An arginine on a loop of the target, an excisionase family DNA binding protein from Rhodobacterales, reached between the two chains of the starting antibody Fv.

Target sequence: MEQFDDMLTPREWCKKLQKSGAIISERALRTKAREHGQFYALGRAMMLSADHVEKLLTLDAANSKRAD

Starting design: VH: EVKLVESGGGLVQPGGSLRLSCATSGFNFKNSDMAWVRQPPGKALEWLAFINQLNGKYTTDYSASVKGRFTISRDNSQSILYLQMNTLRAEDSATYYCARFDVIEPEKTYWGQGTLVTVSA VL: QVLMTQTPLSLPVSLGDQASISCRSSQSLVNSDDITLLEWYLQKPGQSPKLLIYKASDRASGVPDRFSGSGSGTDFTLKISRVEAEDLGVYYCFQGVQNLFTFGGGTKLEIK

Computed backbone of the complex, before any changes:
């Protein structure tokens, strides 16, 4: 399916976002993606589209560590 | 607490159809990836079907043994997972489990108790 | 499709013995993040499978340290340093590299 062409892992996205000056940890990105259902599962790996990442960064990306 | 309860198993003739249900509670169903796994009596576990979300739609993957005959689906409003089984064969006789998948933490993958399907003339 | 081959099929032991179970995959289980997506499950009679090991060597919460997983690429081993009665059942390896998931054929750990 051509839908996977824009899919990267959270680790790959963090590297790409760091080059653009954005700072978010891989752990935070994984946790937010799961919390908001903004990911695709490829086996036991989480994959994120650009749309997923954009939504996550818009929602509450920077340094949010809310428990509860 | 997380609960997954399969139902709809029973005795069915070869060539027949059956729909299994998995009622769930205790987790965010619509944001969860879900699977069906079966185990023939005294034999190994066999993964059958996986449903996950891609670009606002659900995508599905099937094992070769059931592709074209079985359909995984879900009802997010009722938090129920389904397996429609068509063109059943004797080799489909097994206990069928549903499972909730967690791609971040595999230890949070939860299984139901299973429902028995027997395909016999 | 990734084929998973377990040996032995049956492993009779005495309580207190060391046990070793092998799993081989038809292709590498290392993903693009350099993570090995191999899991071990134990299924006791009449129960659903329970996760023991993930990422080839990481113990799941509550799993005793007498269980250890090792291996790389395509060859994996589960070891139990001292078998207890609660360890009896069927062990399965599992690959999580693709959405076409597969289990190994199982290894029954049973009393001699």
């Amino acid at each position: 399916m051509e839908q996977f062409d824009d899919m990267l892992t959270p680790r790959e996205w963090c590297k790409k976002l760091q080059k653009s000056g954005a700072i978010i940890s891989e752990r935070a990105l994984r946790t937010k993606a799961r919390e908001h259902g903004q990911f695709y599962a490829l086996g036991r790996a989480m994959m994120l589209s650009a749309d997923h990442v954009e939504k996550l960064l818009t929602l509450d990306a920077a340094n949010s560590k809310r428990a509860d | 607490e997380v609960k997954l309860v399969e139902s709809g198993g029973g005795l069915v003739q070869p060539g027949g159809s059956l729909r299994l249900s998995c009622a769930t509670s205790g987790f965010n169903f619509k944001n969860s990836d879900m699977a069906w796994v079966r185990q023939p009596p005294g034999k190994a576990l066999e993964w059958l079907a996986f449903i996950n979300q891609l670009n606002g739609k659900y995508t599905t993957d099937y094992s070769a043994s059931v592709k074209g005959r079985f359909t995984i689906s879900r009802d997010n409003s009722q938090s129920i997972l389904y397996l429609q089984m068509n063109t059943l064969r004797a080799e489909d006789s097994a206990t069928y489990y549903c499972a909730r998948f967690d791609v971040i933490e595999p230890e949070k993958t939860y299984w139901g108790q299973g429902t028995l399907v027997t395909v016999s003339a | 499709q990734v084929l998973m081959t377990q040996t032995p099929l049956s492993l009779p032991v005495s309580l207190g013995d060391q046990a070793s179970i092998s799993c081989r995959s038809s292709q590498s289980l290392v993903n693009s993040d350099d993570i090995t997506l191999l899991e071990w499950y134990l299924q006791k009679p009449g129960q659903s499978p329970k996760l023991l090991i993930y990422k080839a060597s990481d113990r799941a919460s509550g799993v005793p340290d007498r269980f250890s997983g090792s291996g790389s690429g395509t060859d994996f081993t589960l070891k139990i340093s001292r078998v207890e009665a609660e360890d009896l059942g069927v062990y399965y390896c599992f690959q999580g590299v693709q959405n076409l998931f597969t289990f190994g054929g199982g290894t029954k750990l049973e009393i001699k």

This arginine, R44, formed a salt bridge with light-chain E39 and hydrogen bonds with light-chain Y41 and heavy-chain T109. Beside it lay a strand carrying Y40, A41 and L42, while a helix presented R30 and R34.

Every structure and effect described here came from computer prediction, not experiment. Numbering is sequential along each chain, not by an antibody scheme, and residues without a chain label belong to the target. Each variant was compared with the baseline, the best design up to that point.

## Variant 1

Heavy-chain D102Y with light-chain N99H was predicted to be harmful. The aspartate had paired with R34, and the asparagine had hydrogen-bonded to Y40 and the backbone of A41 and G43. The variant could not be placed reliably, so neither change could be singled out.

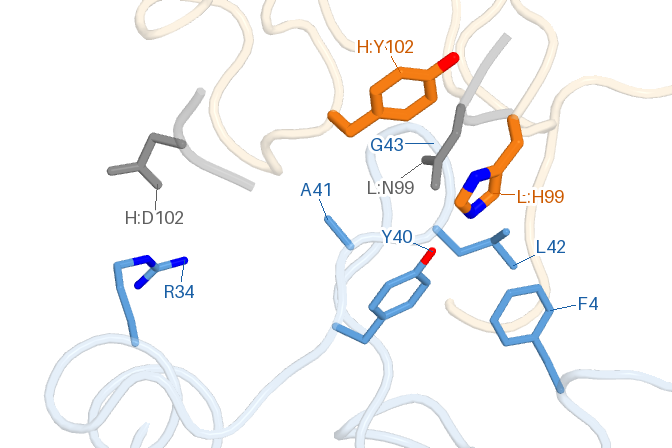
Light-chain N99H and heavy-chain D102Y near R34 and Y40 to G43, with old side chains gray, new ones orange and target residues blue. Here and below, any dashes link polar atoms that lie close in one sampled model; the text goes by what most predictions agree on, which may be fewer bonds.

## Variant 2

Predicted affinity fell with heavy-chain Q53K and V103W. The glutamine had only grazed the target, whereas the valine had nestled against F39, A41 and M46. Tryptophan may have been too bulky, but no dependable model emerged to show it.

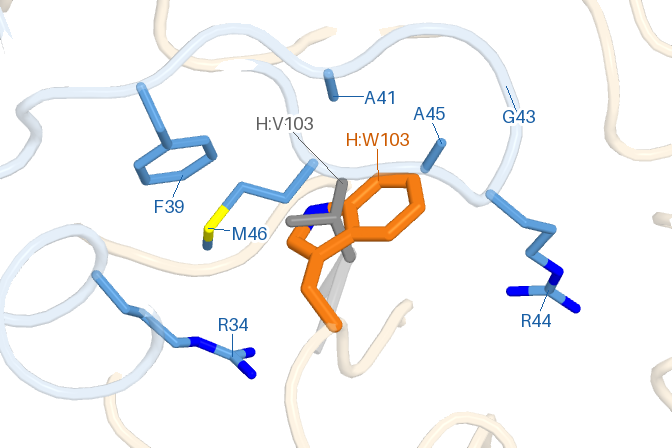
Heavy-chain V103W beside F39, A41 and M46.

## Variant 3

Heavy-chain L54F and P106F, with light-chain D33S, lowered predicted affinity. The leucine had rested on Y40 and the proline on R44, while the aspartate had bonded to T9 and R30. Serine cannot form that salt bridge to R30, though the uncertain binding position left the cause open.

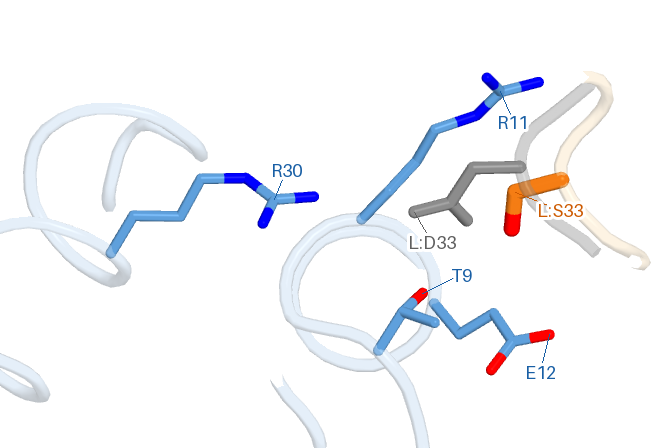
Light-chain D33S near T9, R11 and R30, with the variant laid onto the earlier design's pose.

## Variant 4

Heavy-chain N52P with light-chain Q98T was predicted to be helpful and became the baseline. Proline gave up the asparagine's contact with Y40 and its hydrogen bond to the A41 backbone, while threonine only brushed L42 and G43. Heavy-chain K57 and Y58 replaced heavy-chain L54 against Y40, suggesting that CDR-H2 had shifted. The contacts did not clearly explain the gain.

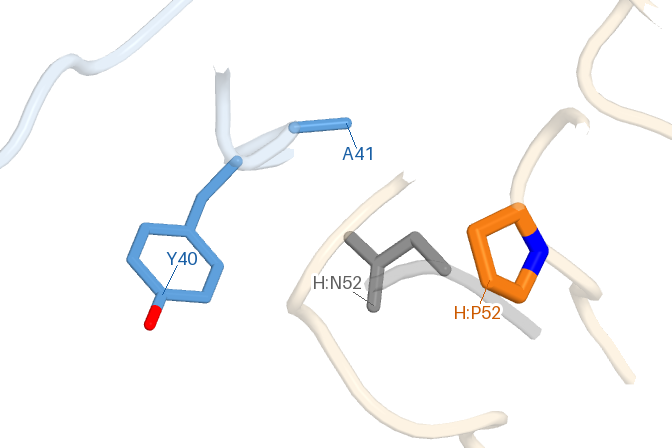
Heavy-chain N52P beside Y40 and A41.

## Variant 5

With heavy-chain N31H and I104E, predicted affinity rose, and both were carried forward. Where asparagine had hardly reached the target, histidine lay against H36 and G37 and hydrogen-bonded to the E35 backbone. Glutamate kept the isoleucine's contact with M46 and added a salt bridge to R30 and a backbone bond to R44. An acid plausibly suited this arginine-rich patch, but either change could have supplied the gain.

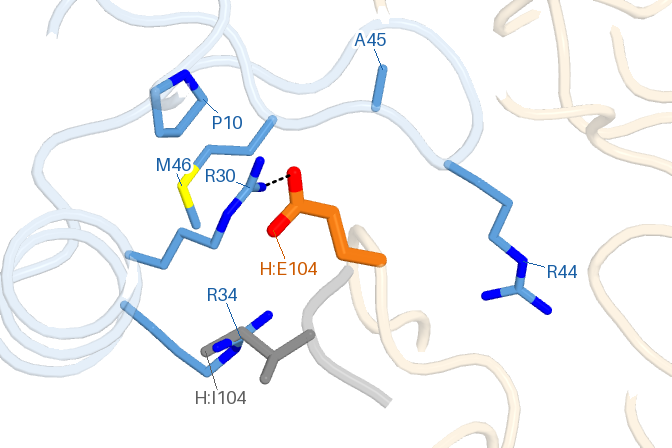
Heavy-chain I104E among R30, R34, R44 and M46.

## Variant 6

Light-chain L37Y and F101M were predicted to be harmful together. Tyrosine extended the leucine's contact from R44 to A45, and methionine touched G43 as phenylalanine had. Light-chain D33, however, lost its hydrogen bond to T9. These small differences gave no clear cause.

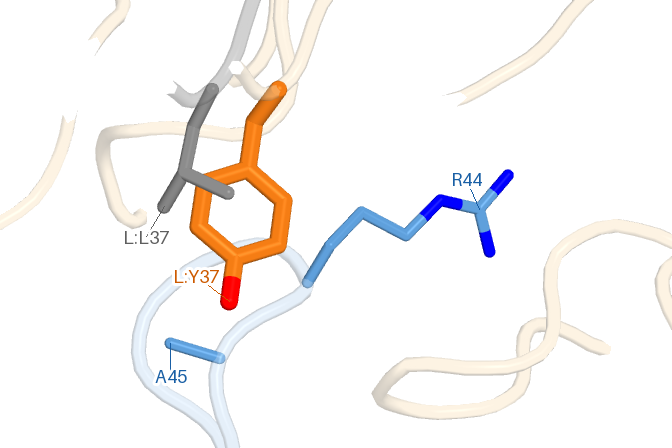
Light-chain L37Y beside R44 and A45.

## Variant 7

Heavy-chain H31S and E104Y sent predicted affinity sharply down. They removed the histidine that had covered H36 and G37 and the acid that had paired with R30. Both losses may have mattered, but the resulting complex was too uncertain to inspect.

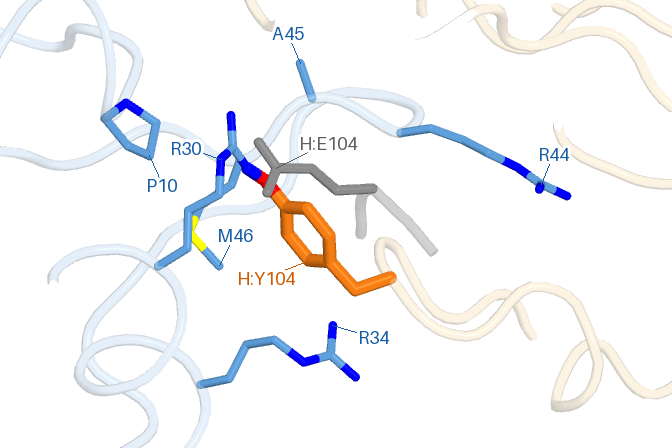
Heavy-chain E104Y near R30, R34 and M46.

## Variant 8

Predicted affinity fell after light-chain E39D and F101Y. Aspartate retained the salt bridge to R44, and tyrosine stayed on G43, adding a hydrogen bond to its backbone. The contacts did not account for the decline, although a shorter acid might have met R44 at a poorer angle.

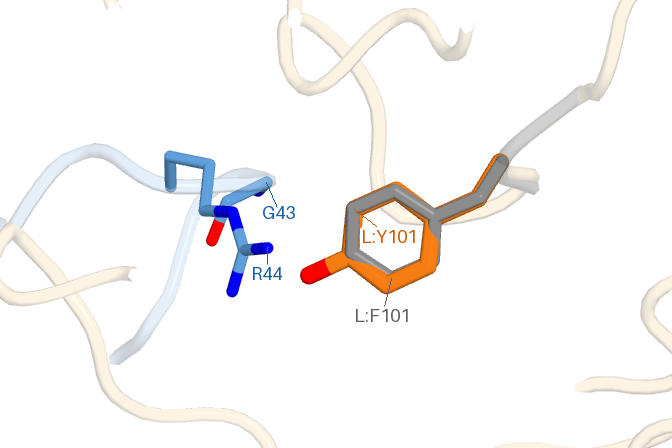
Light-chain F101Y beside G43 and R44.

## Variant 9

Heavy-chain Y58V with light-chain G96K was predicted to be very harmful. The tyrosine had lain against Q3, F4 and M7, and the glycine had shared a backbone hydrogen bond with R44. No trustworthy arrangement was found. Valine offers less surface, and lysine may have been repelled by R44.

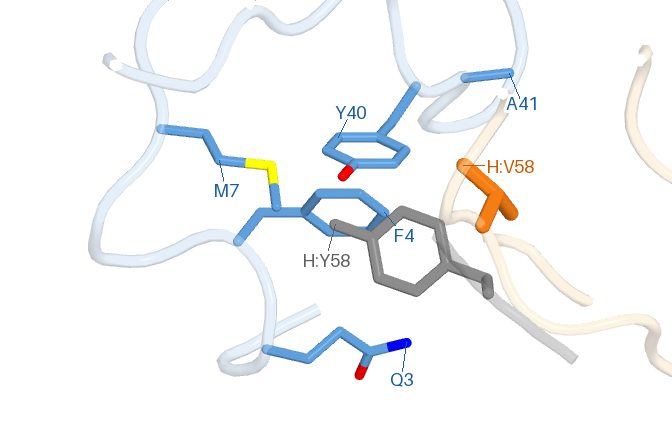
Heavy-chain Y58V near Q3, F4 and M7, with the variant laid onto the earlier design's pose.

## Variant 10

Heavy-chain D33P, P52N and Q53N raised predicted affinity, giving a new baseline. Proline settled on A41, which aspartate had scarcely touched. The restored heavy-chain N52 regained Y40 and its bond to the A41 backbone, while heavy-chain N53 kept the glutamine's bond to the F39 backbone but let go of G37. Heavy-chain G56 also bonded to F39. Together, the changes seemed to fit this stretch of target backbone better.

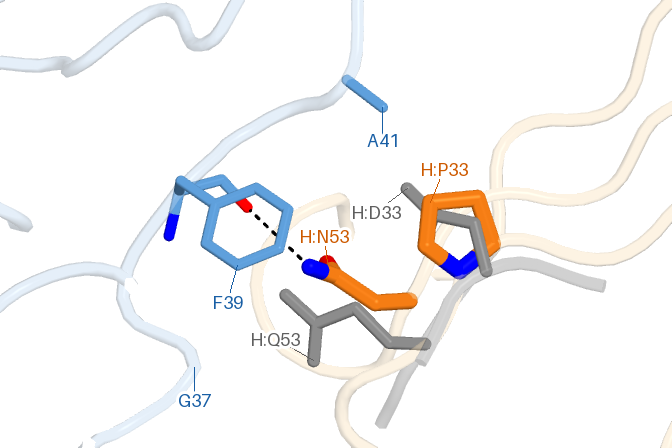
Heavy-chain Q53N and D33P beside G37, F39 and A41.

## Variant 11

Heavy-chain D102S with light-chain L37F was predicted to be harmless, but without a gain the baseline stayed. Serine lost the salt bridge to R34 and kept the backbone bond to R44, while phenylalanine reached A45 as well as R44. Either the bridge was dispensable or the added packing offset its loss.

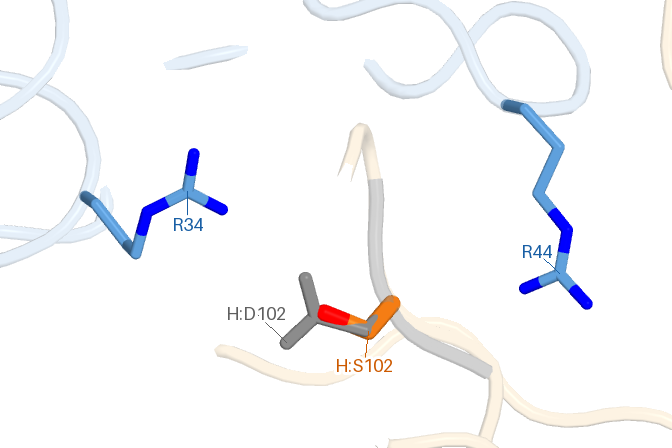
Heavy-chain D102S near R34 and R44.

## Variant 12

Combining heavy-chain P33W and P106Y with light-chain S32H made predicted affinity fall. The heavy-chain rings still touched A41 and R44, respectively, and the histidine remained peripheral. However, heavy-chain N52 lost its hold on Y40 and A41, perhaps crowded out by tryptophan.

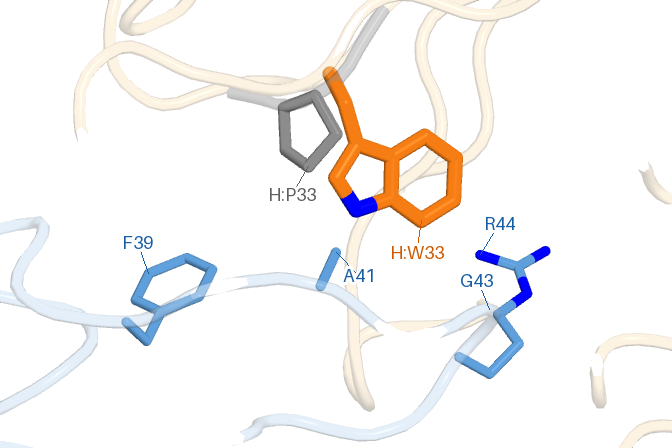
Heavy-chain P33W beside F39 and A41.

## Variant 13

Light-chain E39D and N99P were predicted to be harmful. The shorter acid again paired with R44, but proline lost the asparagine's hydrogen bonds to Y40, A41 and G43 and its contact with L42. Having no hydrogen-bond donor, proline was a likely culprit, though light-chain E39D may have contributed.

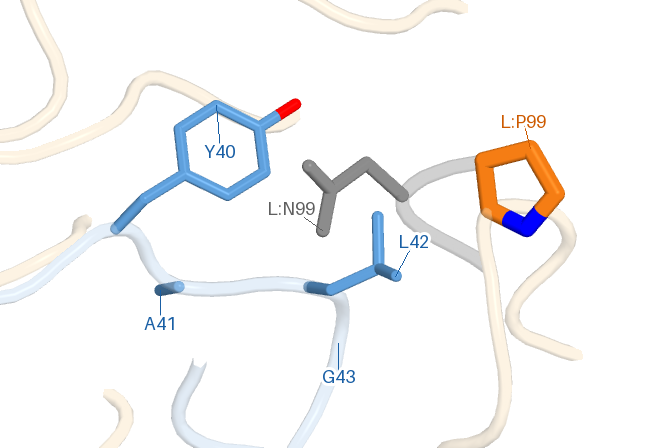
Light-chain N99P beside Y40, A41, L42 and G43.

## Variant 14

Predicted affinity held steady with heavy-chain H31F and light-chain L37Y, which were not kept. Phenylalanine covered H36 and G37 as histidine had, suggesting that either ring would serve. Tyrosine again added A45 while light-chain D33 lost its bond to T9. This hinted that light-chain F101M had been the liability in variant 6, although the baselines differed.

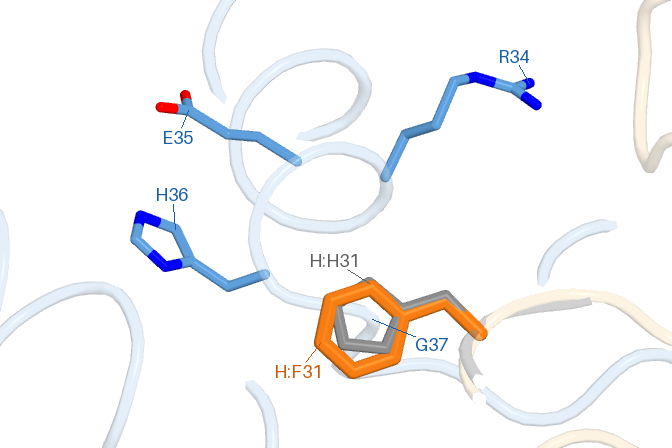
Heavy-chain H31F beside H36 and G37.

## Variant 15

Heavy-chain V103Y and E104L, with light-chain G96S, were predicted to be harmless, leaving the baseline in place. Tyrosine kept the valine's packing and added a bond to the G43 backbone, and serine leaned on R44. Leucine traded the R30 salt bridge for packing on R30, T31 and R34, while heavy-chain E105 lost its bridge to R34. Packing may have made up for the lost charge pairs.

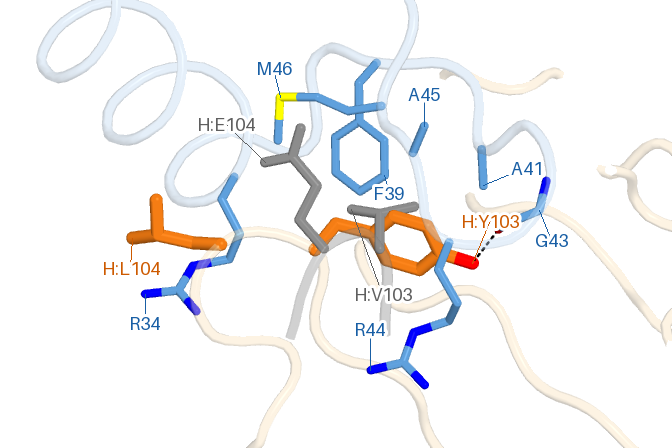
Heavy-chain V103Y and E104L near R34, F39, G43 and M46.

## Variant 16

Predicted affinity fell steeply with heavy-chain V103E and light-chain N99Y and F101N. Glutamate gained a salt bridge to R34 but put a charge where valine had met the nonpolar F39, A41 and M46, probably at the cost of shedding water. Tyrosine lost the asparagine's hydrogen bonds, and light-chain N101 largely withdrew from G43. Any of these could have contributed.

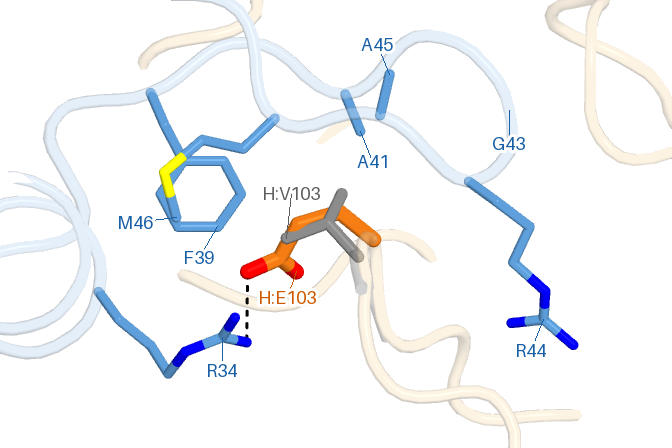
Heavy-chain V103E among R34, F39, A41 and M46.

## Variant 17

Light-chain G96D and N99D were predicted to be harmful. The first exchanged a backbone bond to R44 for a salt bridge. The second kept L42 but lost the bonds to Y40, A41 and G43. Aspartate cannot donate to backbone carbonyls as asparagine can, which may have outweighed the new charge pair.

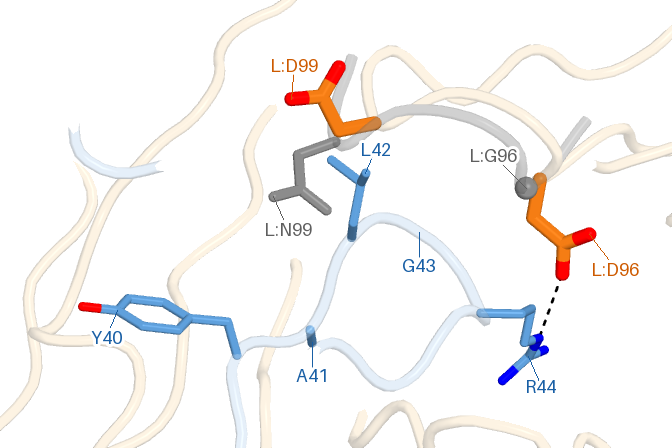
Light-chain N99D and G96D along Y40 to R44.

## Variant 18

Heavy-chain N52F with E104I caused a large fall in predicted affinity, and no credible complex emerged. The asparagine had bonded to A41, and the glutamate to R30. Since earlier baselines had managed with isoleucine and without that asparagine, the bulk of phenylalanine was a plausible but untested cause.

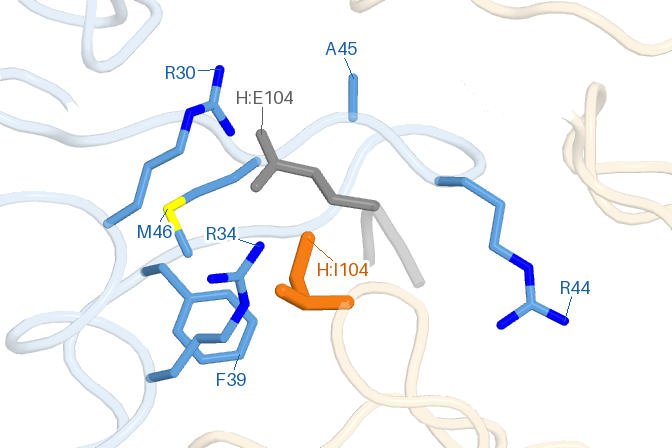
Heavy-chain E104I near R30, R34 and M46.

## The resulting design

Variant 10 was the best overall, predicted to bind far better than the start, with moderate confidence in its modelled interface. It carried heavy-chain N31H, D33P, Q53N and I104E and light-chain Q98T.

Final design: VH: EVKLVESGGGLVQPGGSLRLSCATSGFNFKHSPMAWVRQPPGKALEWLAFINNLNGKYTTDYSASVKGRFTISRDNSQSILYLQMNTLRAEDSATYYCARFDVEEPEKTYWGQGTLVTVSA VL: QVLMTQTPLSLPVSLGDQASISCRSSQSLVNSDDITLLEWYLQKPGQSPKLLIYKASDRASGVPDRFSGSGSGTDFTLKISRVEAEDLGVYYCFQGVTNLFTFGGGTKLEIK

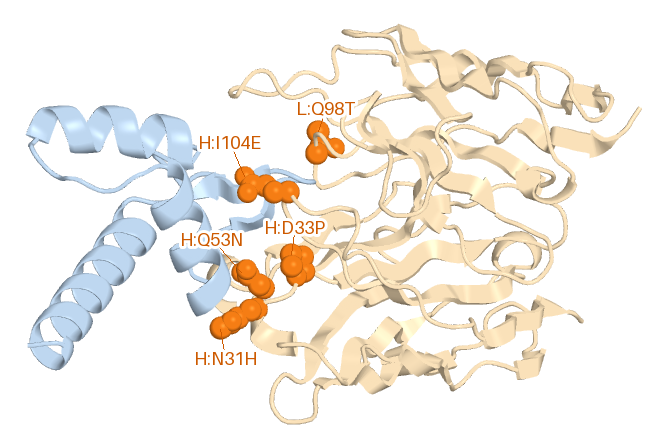
The whole final complex, with the target pale blue, the binder pale orange and side chains that differ from the start as orange spheres.

The predictions favored enclosing R44 with light-chain E39 and Y41 and heavy-chain T109, with a small residue at light-chain 96. Along F39 to G43, they favored compact hydrogen-bond donors: heavy-chain N52 and N53 and light-chain N99. The F39, A41 and M46 patch suited valine at heavy-chain 103, or tyrosine alongside other changes, and H36 and G37 suited a ring at heavy-chain 31. Acids at heavy-chain 102, 104 and 105 and light-chain 33 complemented R30 and R34, although some could be traded for packing.

The predictions disfavored variants that replaced light-chain E39, N99 or F101, put tryptophan at heavy-chain 33 or 103 or phenylalanine at heavy-chain 52, or brought charge to heavy-chain 103 or light-chain 96. Because changes always came in groups, these preferences remained inferences.